Client: The target is a TetR family transcriptional regulator from Nocardia, and the chain here may be only one domain of it. Proteins of this family typically bind DNA and switch genes off. The binder is an antibody Fv, numbered straight along each chain.

Target: MSGWLADGRAELASERILDAVRALFIEKGVSGIGMAEVAEAAGCSRATLYRYFENRQALYVAFAGREARQVVERVWRDPARPAATDPADRLLDGLTALLAEVRKTPHLAVWFAADNAGIVAQLSNSSAVLDALAADFVSGFRPGLPTTAAQRVGQWVIRAMVSLLTLPGNGEDEERTMLRTFVLPFLLDERTVVE
Starting binder, heavy then light: VH: EVQLLESGGRLVQPGGSLTLSCAASGFFFSFYSMSWLRQAPGKGLEWVSGINGDGSSTYYAASVKGRFTISRDNSKNTLYLQMNSLTADDTAVYYCAKGGFLFSDTGNFQYWGQGTLVTVSS VL: DIQMTQSPSTLSASVGDRVNITCRASQSISNYLAWYQQKPGKAPKFLMYKASKLMTGVPSRFSGSGSGTEFTLTISSLQPDDFATYYCQHTLSLLATFGQGTKVEIK

Structure prediction before any mutation:
């Protein structure tokens, strides 16, 4: 254990802890994991774990933020990059691919089981990384939107995505229709954001 | 909060080589396309090269293709431009610019560095 | 490749004047056009996207119009801070192309 801490980077150490948490979620689910189990799985002392993550909520928020970033990277790297000039179709395809990627990834899909809806709601409201990703995503389509408004639209997009992951629509076509009808207008600068 | 800082510009002789760097902070670097642009003294803006978020796709203006190589190191939040076979026509201030988020990338350049001067002269 | 042509190359005007700058594309770019302002020794400043949508903090005296192949940037009442060079750019693809610029000078 001293070897990976001796590499001297808090960033590196925290990544190893989050990797261990990923395996635990697959094995034991989300609600049954304590900090002692995390320390054991990560191969570090509980004192070391608390140095990087103040409590279980902080650990889960950091995990959610990292996984969100990695899911977005995997989806956006896929070779189905549209050649079309229609931003709406690219956006629908991207959002649909995000839903599919989460659903096919066991350590992510487990979060959206009905038993975990409250935990997911708290995490999606608490993640600075997820908030920043969503705000940056909005700003890519609406660079003229003030920061506060971009954050607000981003929060709406997060809520829509979490809702669909928790309560799936009746097939992909229905989910695309819901996204096109109720999410895309705010991203495509088709609807005024009210103070 | 978005910050881009170019470095590496200097005086180089014709036929020489040079690598420019751009240190990025304030955003999730790997999610964004990045570009190099340039402006010769007293002239207009010219897009030089672009790279997608994971570095798997690179793009070049015809004037530099085959001579310049764009790259990025996402672990260091750094964009690079390797310039070879330099000529006087390459004399310019070189700017690093943040592109858009992949599927939201509309080719807009909202954030620019301050630029670094490359002079190609004998 | 889509070529962008600006006119005029240079424009002399006085404070308070209405100024129009034209940008033409060699083929249709719908409304995927951006405008930039650049002052000497500074990086360009992003003013406007989708031909007519202002960036936050850009004064309302700036407006944009057009679609297809012809676009106009208008400054309704020129202010001292507006003396600069203006560039259009198509944003249809990642292969960005700029107009050659229009310099707005004091008359």
């Amino acid at each position: 254990m001293s070897g990976w801490l001796a590499d001297g980077r808090a960033e590196l150490a925290s990544e190893r802890i989050l990797d261990a948490v990923r395996a635990l979620f697959i094995e034991k689910g989300v609600s049954g994991i304590g900090m002692a189990e995390v320390a054991e799985a990560a191969g570090c002392s509980r004192a070391t774990l608390y140095r990087y993550f103040e409590n279980r909520q902080a650990l889960y928020v950091a995990f959610a933020g990292r996984e969100a970033r990695q899911v977005v990277e995997r989806v956006w790297r896929d070779p189905a990059r549209p050649a079309a000039t229609d931003p709406a179709d690219r956006l629908l395809d991207g959002l649909t691919a995000l839903l599919a990627e989460v659903r096919k990834t066991p350590h992510l899909a487990v979060w959206f089981a009905a038993d975990n809806a409250g935990i997911v709601a708290q995490l999606s409201n608490s993640s600075a990384v997820l908030d920043a990703l969503a705000a940056d995503f909005v700003s890519g389509f609406r660079p003229g939107l003030p920061t506060t408004a971009a954050q607000r639209v981003g929060q709406w997009v997060i809520r829509a995505m979490v809702s669909l992951l928790t309560l799936p629509g009746n097939g992909e076509d229905e989910e695309r229709t819901m996204l096109r009808t109720f999410v895309l207008p705010f991203l495509l600068d088709e609807r005024t954001v009210v103070e | 909060e978005v910050q881009l800082l170019e470095s590496g510009g200097r005086l180089v002789q014709p036929g020489g080589s040079l690598t420019l760097s751009c240190a990025a902070s304030g955003f999730f670097f790997s999610f964004y396309s990045m570009s190099w642009l340039r402006q010769a003294p007293g002239k207009g803006l010219e897009w030089v090269s672009g790279i997608n978020g994971d570095g798997s796709s690179t793009y070049y203006a015809a004037s530099v293709k085959g001579r310049f190589t764009i790259s990025r190191d996402n672990s260091k939040n750094t964009l690079y431009l390797q310039m070879n076979s330099l000529t006087a026509d390459d004399t310019a201030v070189y700017y690093c610019a943040k592109g858009g988020f992949l599927f939201s990338d509309t080719g807009n350049f909202q954030y620019w560095g301050q630029g670094t001067l490359v002079t190609v002269s004998s | 490749d889509i070529q962008m042509t600006q006119s005029p190359s240079t424009l002399s005007a006085s404070v308070g004047d209405r100024v129009n700058i034209t940008c033409r594309a060699s083929q249709s770019i719908s409304n995927y056009l951006a405008w930039y302002q650049q002052k000497p020794g500074k990086a360009p400043k992003f003013l406007m996207y989708k031909a007519s949508k202002l960036m936050t903090g850009v004064p309302s005296r700036f407006s944009g119009s057009g679609s297809g192949t012809e676009f106009t940037l208008t400054i309704s009442s020129l202010q001292p801070d507006d003396f600069a060079t203006y560039y259009c750019q198509h944003t249809l693809s990642l292969l960005a192309t700029f107009g050659q610029g229009t310099k707005v000078e004091i008359k």

What does the site on the target look like?

Consultant: It is mostly helical. One stretch carries R69, V72, E73, W76 and R77, with P87 and R90 on another. A132, L133, D136 and F137 lie alongside, leading to G140 and F141, and a loop follows through R142, P143 and G144. L188 and D189 sit at the edge. So the surface is greasy and aromatic, dotted with charges of both signs. Everything here, structures and outcomes alike, is computed: each effect is a structure prediction model's view of the interface, and no experiment has confirmed any of it. The starting binder is not placed with confidence, so its contacts can't be read.

Client: What does heavy L102D/F103L with light L54S do to affinity for the target?

Consultant: It reduces it, by prediction, so the parent sequence stays as it is. The heavy swaps sit in CDR-H3 and the light one in CDR-L2. L102D trades a greasy side chain for a negative charge, F103L gives up an aromatic ring, and L54S turns a greasy position polar. Neither parent nor variant has a dependable pose, so the contacts can't say which swap matters.

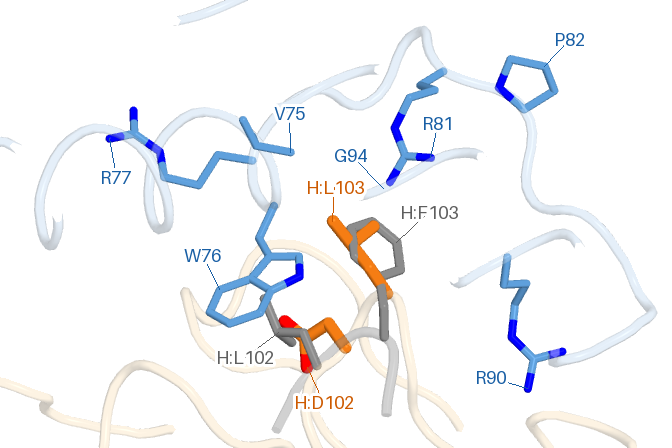
Close-up of heavy L102D and F103L, old side chains gray, new ones orange and target residues blue, including W76, R77 and R90. Throughout, dashed lines are the polar contacts of just the one model drawn; the discussion ignores those that don't recur across predictions.

Client: How would binding to the target shift if the binder took on heavy F28L/T106E with light Y32W?

Consultant: It would likely weaken, and the parent sequence is kept. F28 is in CDR-H1, T106 in CDR-H3 and light Y32 in CDR-L1. The variant loses one ring, gains a negative charge and enlarges another ring. With no reliable placement before or after, the loss belongs to the trio, not to any one swap.

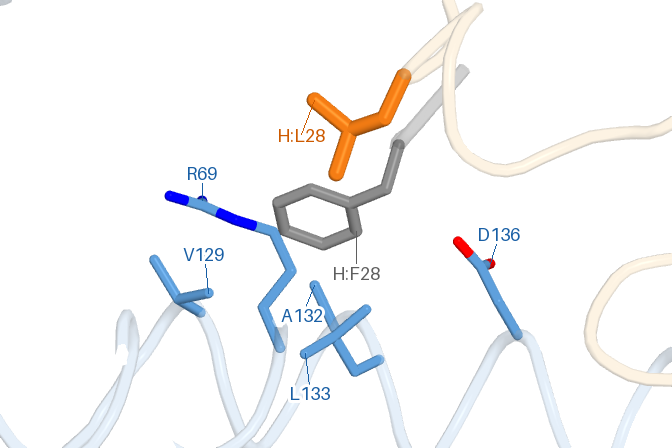
Close-up of heavy F28L with target residues R69, V129, A132, L133 and D136.

Client: Is the interaction with the target likely to be reinforced by heavy L102Q alone?

Consultant: No, it is likely undermined, so L102 remains. This swap keeps the side chain uncharged but makes it polar. The prediction counts against glutamine in this parent sequence, yet without a trusted pose there is no contact to explain why.

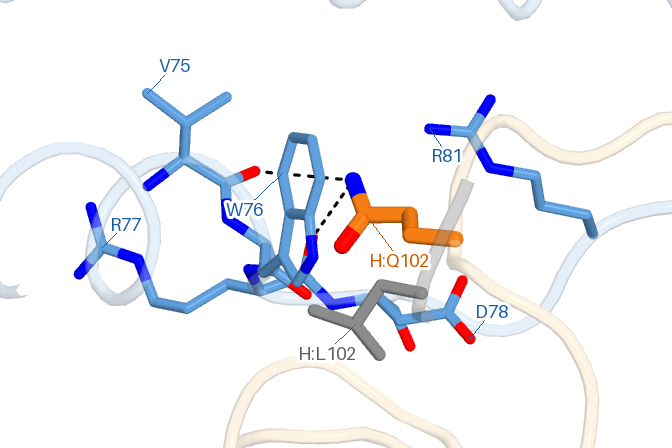
Close-up of heavy L102Q with target residues V75, W76, R77, D78 and R81.

Client: What happens to binding of the target when the binder carries heavy F31K?

Consultant: Binding probably deteriorates, and F31 stays in the parent sequence. This CDR-H1 position goes from a flat aromatic ring to a flexible, positively charged chain. The likely cost is greasy surface, though that is an inference from chemistry, as neither model shows trustworthy contacts.

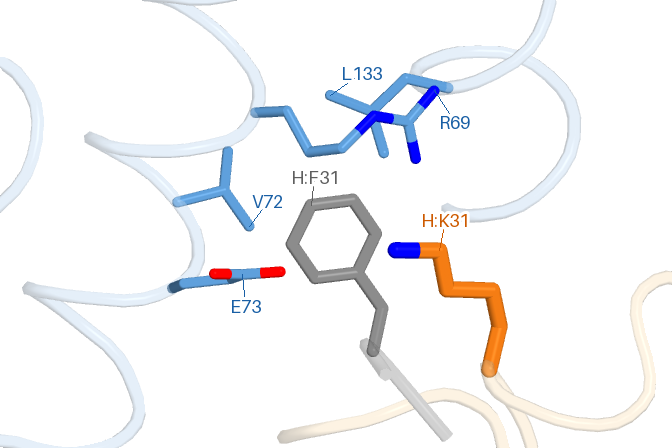
Close-up of heavy F31K with target residues R69, V72, E73 and L133.

Client: True or false: heavy Y32R with light K53N would cost the binder some of its binding to the target?

Consultant: True, binding is predicted to be lost, and neither swap is carried forward. Y32R puts a positive charge in CDR-H1, while K53N removes one from CDR-L2. The pose is still uncertain on both sides, so the loss can't be assigned to either.

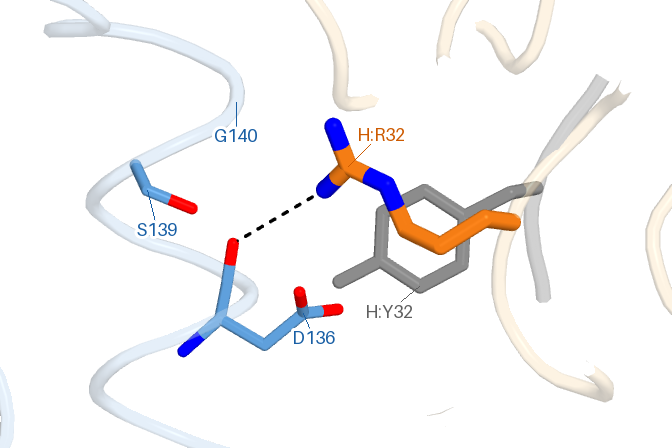
Close-up of heavy Y32R with target residues D136, S139 and G140.

Client: What does heavy F101W with light L92F do to affinity?

Consultant: It raises it, by prediction, and both swaps join the parent sequence. The model now gives readable contacts. Heavy W101, in CDR-H3, lies against V72, W76 and F137 of the target and hydrogen-bonds to D136. Light F92, in CDR-L3, rests on P87. A plausible reason is that tryptophan offers both a broad greasy face and a polar group, which suits a greasy patch beside an acid. How much light F92 adds is unknown, since the two arrive together.

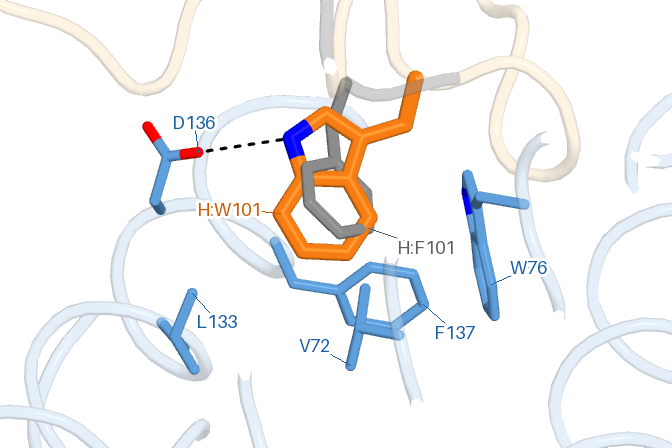
Close-up of heavy F101W with target residues V72, W76, L133, D136 and F137.

Client: How would binding shift if that new parent sequence took on light Y49L?

Consultant: It would likely weaken a great deal, so Y49 stays. This framework tyrosine sits against R142, P143 and G144 on the target loop, and its side chain hydrogen-bonds to the backbone of G144. With leucine, the model no longer settles on a placement. Leucine can't make that hydrogen bond and has no ring, which probably accounts for much of the drop.

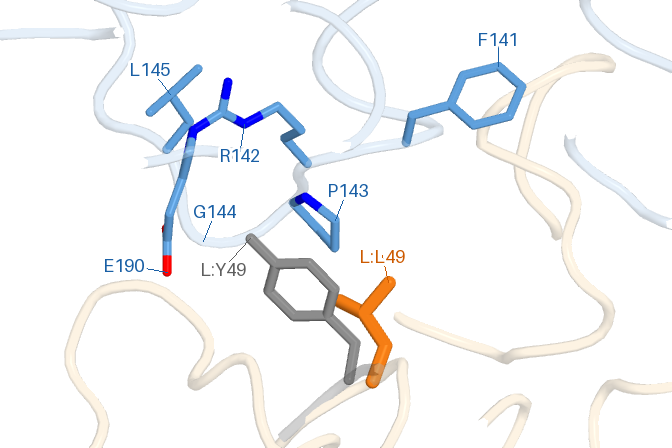
Close-up of light Y49L, the variant laid onto the earlier design's pose, with target residues including R142, P143 and G144.

Client: Is the interaction likely to be reinforced by heavy F31R/S57T?

Consultant: No, it is likely undermined, and badly; the parent sequence keeps F31 and S57. F31 covers R69, V72, E73 and L133, whereas S57, in CDR-H2, only grazes P79. Both lose their confident contacts in the variant. Replacing a ring that covers greasy surface with a charged chain is the likelier culprit, but S57T is not tested alone.

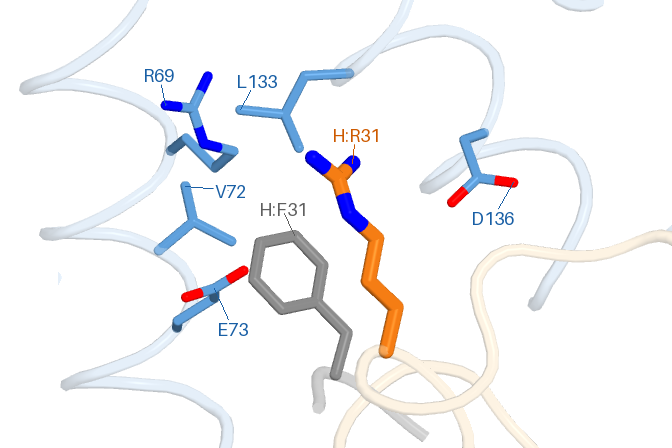
Close-up of heavy F31R with target residues R69, V72, E73, L133 and D136.

Client: What happens to binding when the binder carries heavy Y32R by itself?

Consultant: Binding probably stays level, so the parent sequence retains Y32. The tyrosine hydrogen-bonds to D136 and packs against it. Arginine forms a salt bridge with D136 and a hydrogen bond to its backbone. Elsewhere, W101 also comes to rest on D136 and Q110 on P143, while F103 leaves V75 and the backbone of D105 loses its hydrogen bond to R90. One reading is that these changes roughly cancel out.

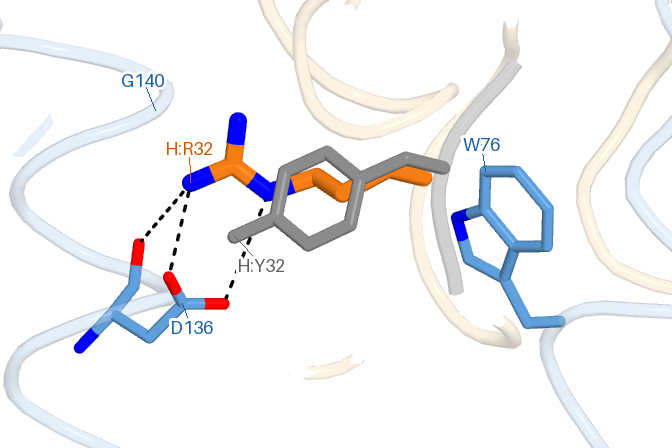
Close-up of heavy Y32R with target residues W76, D136 and G140.

Client: True or false: heavy Y32G with light Y32K/F92Y would cost the binder some of its binding?

Consultant: True, and the predicted loss is large; none of the three is kept. Heavy Y32 holds D136, and light Y32 and F92 both lie on P87. All those contacts go when the model loses its confident placement. Glycine has no side chain to reach D136, and lysine swaps a ring for a charge near a proline, but the three effects can't be separated.

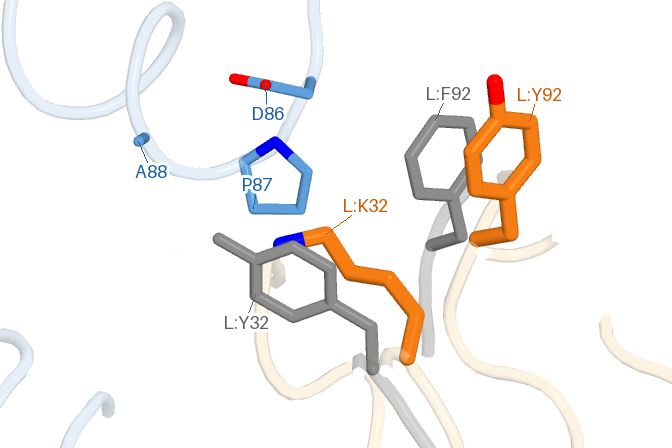
Close-up of light Y32K and F92Y, the variant laid onto the earlier design's pose, with target residues D86, P87 and A88.

Client: What does heavy S104R do to affinity?

Consultant: It is predicted to reduce it, so S104 stays. This small CDR-H3 residue sits against F141, and the variant has no dependable contact there. A long, charged side chain probably fits poorly where a small one lies against an aromatic ring.

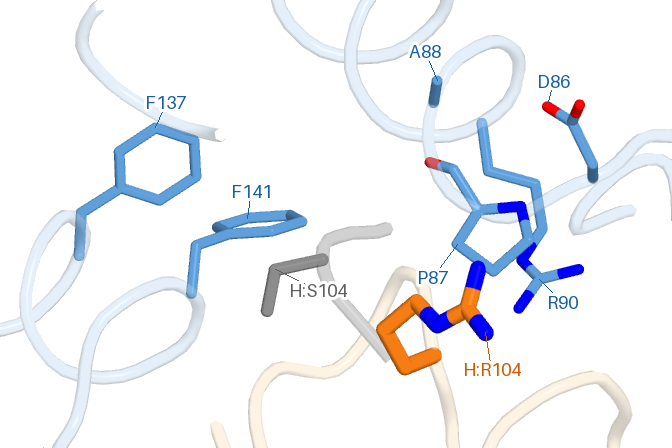
Close-up of heavy S104R, the variant laid onto the earlier design's pose, with target residues including R90, F137 and F141.

Client: How would binding shift with light T91I?

Consultant: It would likely weaken, and T91 is retained. In CDR-L3, T91 makes only a glancing contact with P87, and isoleucine shows none that can be trusted. So slight a contact doesn't explain the loss.

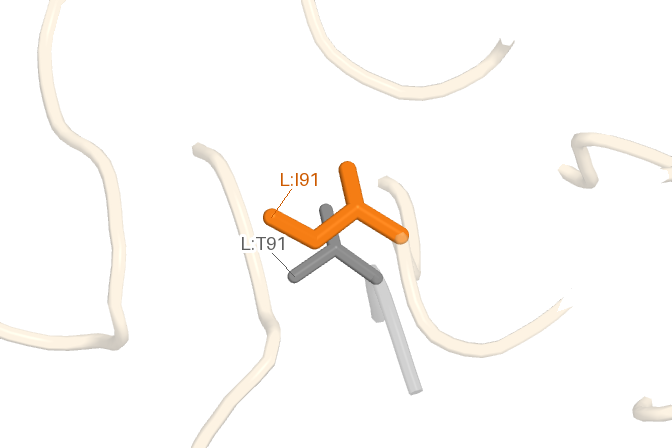
Close-up of light T91I, with no target residue close enough to be drawn.

Client: Is the interaction likely to be reinforced by heavy Y32F/S104G?

Consultant: No, it is likely left as is, and the parent sequence doesn't change. F32 still packs on D136 but lacks tyrosine's hydrogen bond. G104 gives up the packing on F141, while its backbone hydrogen-bonds to R90, a role D105's backbone gives up. W101 also gains packing on D136. These shifts may offset one another, so neither swap can be called neutral by itself.

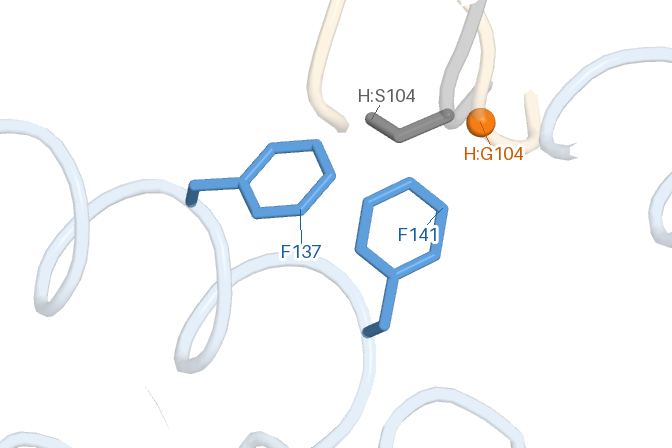
Close-up of heavy S104G with target residues F137 and F141.

Client: What happens to binding when the binder carries heavy Y32H?

Consultant: Binding probably improves, and H32 enters the parent sequence. Histidine keeps both of tyrosine's contacts with D136, the hydrogen bond and the packing. Meanwhile F103 loses its contact with V75, and D105's backbone its bond to R90. The contact list therefore doesn't explain the gain.

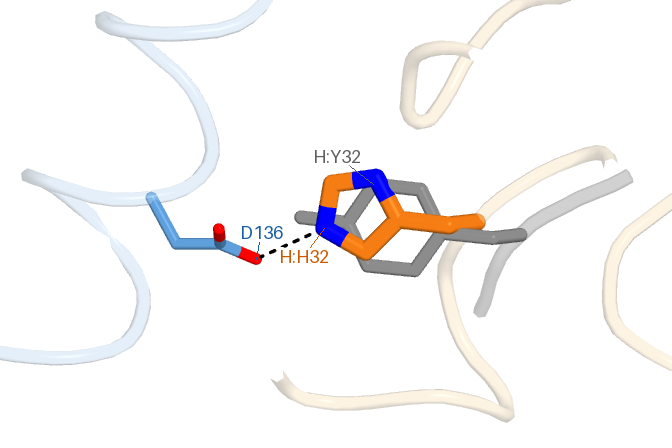
Close-up of heavy Y32H with target residue D136.

Client: True or false: heavy S33K/S56R/L102Q would cost the binder some of its binding?

Consultant: False; it is predicted to gain binding, and all three swaps are carried forward. Their own contacts give little reason. Position 33 has no steady contact before or after. R56 sits near R77, a like charge, where S56 barely reached it. Q102 only skims W76 and F141, where L102 packed firmly on W76. The gains lie next door: W101 adds packing on F141 and a hydrogen bond to the backbone of D136, and S104's side chain bonds to the backbone of G140. Against that, light Y32, K50 and T56 lose contacts with P87, L188 and G144. Perhaps CDR-H3 settles better, but no single swap earns the credit.

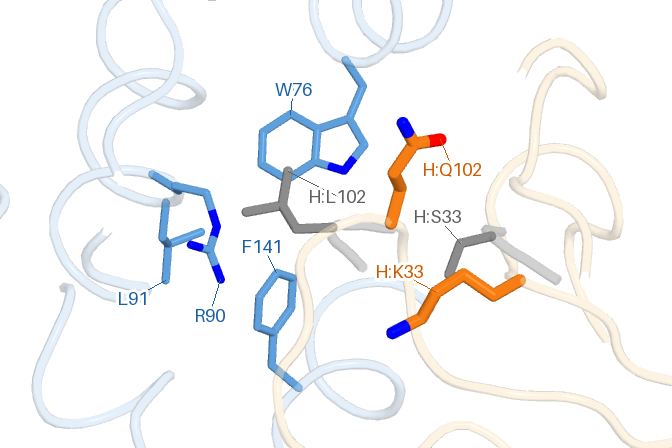
Close-up of heavy S33K and L102Q with target residues W76, R90, L91 and F141.

Client: What does heavy F28Y/F103I do to affinity?

Consultant: It is predicted to reduce it sharply, so both phenylalanines stay. Y28 touches the same residues as F28: R69, A132, L133 and D136. F103 packs on W76 and R90; I103 keeps W76, loses R90 and reaches L91, G94 and F137. W101 loses its packing on F141 and its bond to D136's backbone, and S104 its bond to G140. Losing the ring at 103 may disturb its neighbors, but the pair isn't separated.

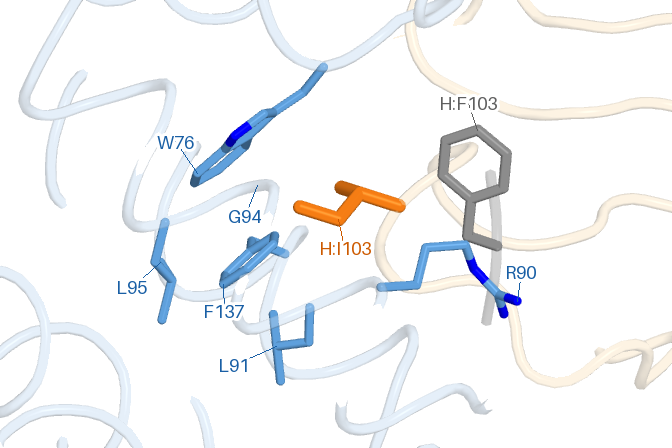
Close-up of heavy F103I with target residues W76, R90, L91, G94, L95 and F137.

Client: Which sequence is the overall best, then?

Consultant: The parent sequence as it now stands: the start plus heavy Y32H/S33K/S56R/F101W/L102Q and light L92F. It is predicted to bind far better than the start, with moderate confidence in the interface.

Best design, heavy then light: VH: EVQLLESGGRLVQPGGSLTLSCAASGFFFSFHKMSWLRQAPGKGLEWVSGINGDGRSTYYAASVKGRFTISRDNSKNTLYLQMNSLTADDTAVYYCAKGGWQFSDTGNFQYWGQGTLVTVSS VL: DIQMTQSPSTLSASVGDRVNITCRASQSISNYLAWYQQKPGKAPKFLMYKASKLMTGVPSRFSGSGSGTEFTLTISSLQPDDFATYYCQHTFSLLATFGQGTKVEIK

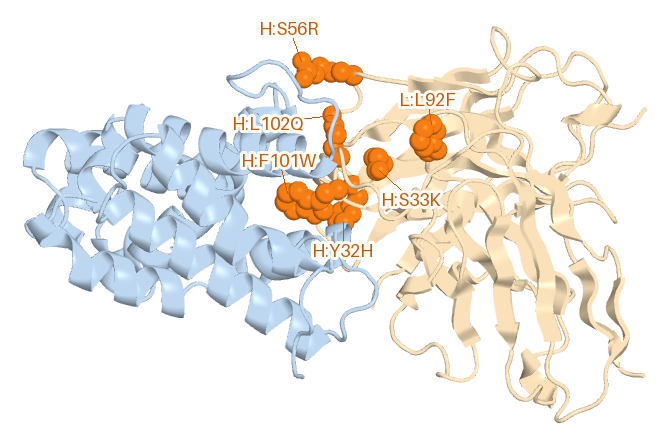
The whole final complex, target pale blue and binder pale orange, with the side chains that differ from the start as orange spheres.

Client: What does this target want from a binder?

Consultant: The predictions favor aromatic side chains at the center. Heavy F28 and F31 cover R69 and L133, and F31 also reaches V72 and E73. At 31, both charged replacements score worse, though arginine came with a second swap. Changes at 28 and 103 also accompany losses, but never alone, so keeping phenylalanine there is the cautious choice.

Heavy W101 is the hub, packing among V72, L133, F137 and F141 and hydrogen-bonding to D136. At heavy 32, facing D136, histidine is favored. Tyrosine and arginine score alike, and phenylalanine does too alongside S104G, so a hydrogen bond there isn't essential. Heavy 104 should stay small, since arginine is predicted to hurt.

On the light chain, Y49 matters most: an aromatic ring that can also hydrogen-bond suits the loop at P143 and G144. T91 is best left alone, for reasons the contacts don't show.

Avoid putting charge in place of the ring at 31, or greasy leucine in place of Y49. Treat heavy 102 as dependent on context: glutamine alone hurts the starting binder, yet belongs to a later trio that helps. K33 and R56 come from that same trio, so their separate worth remains open.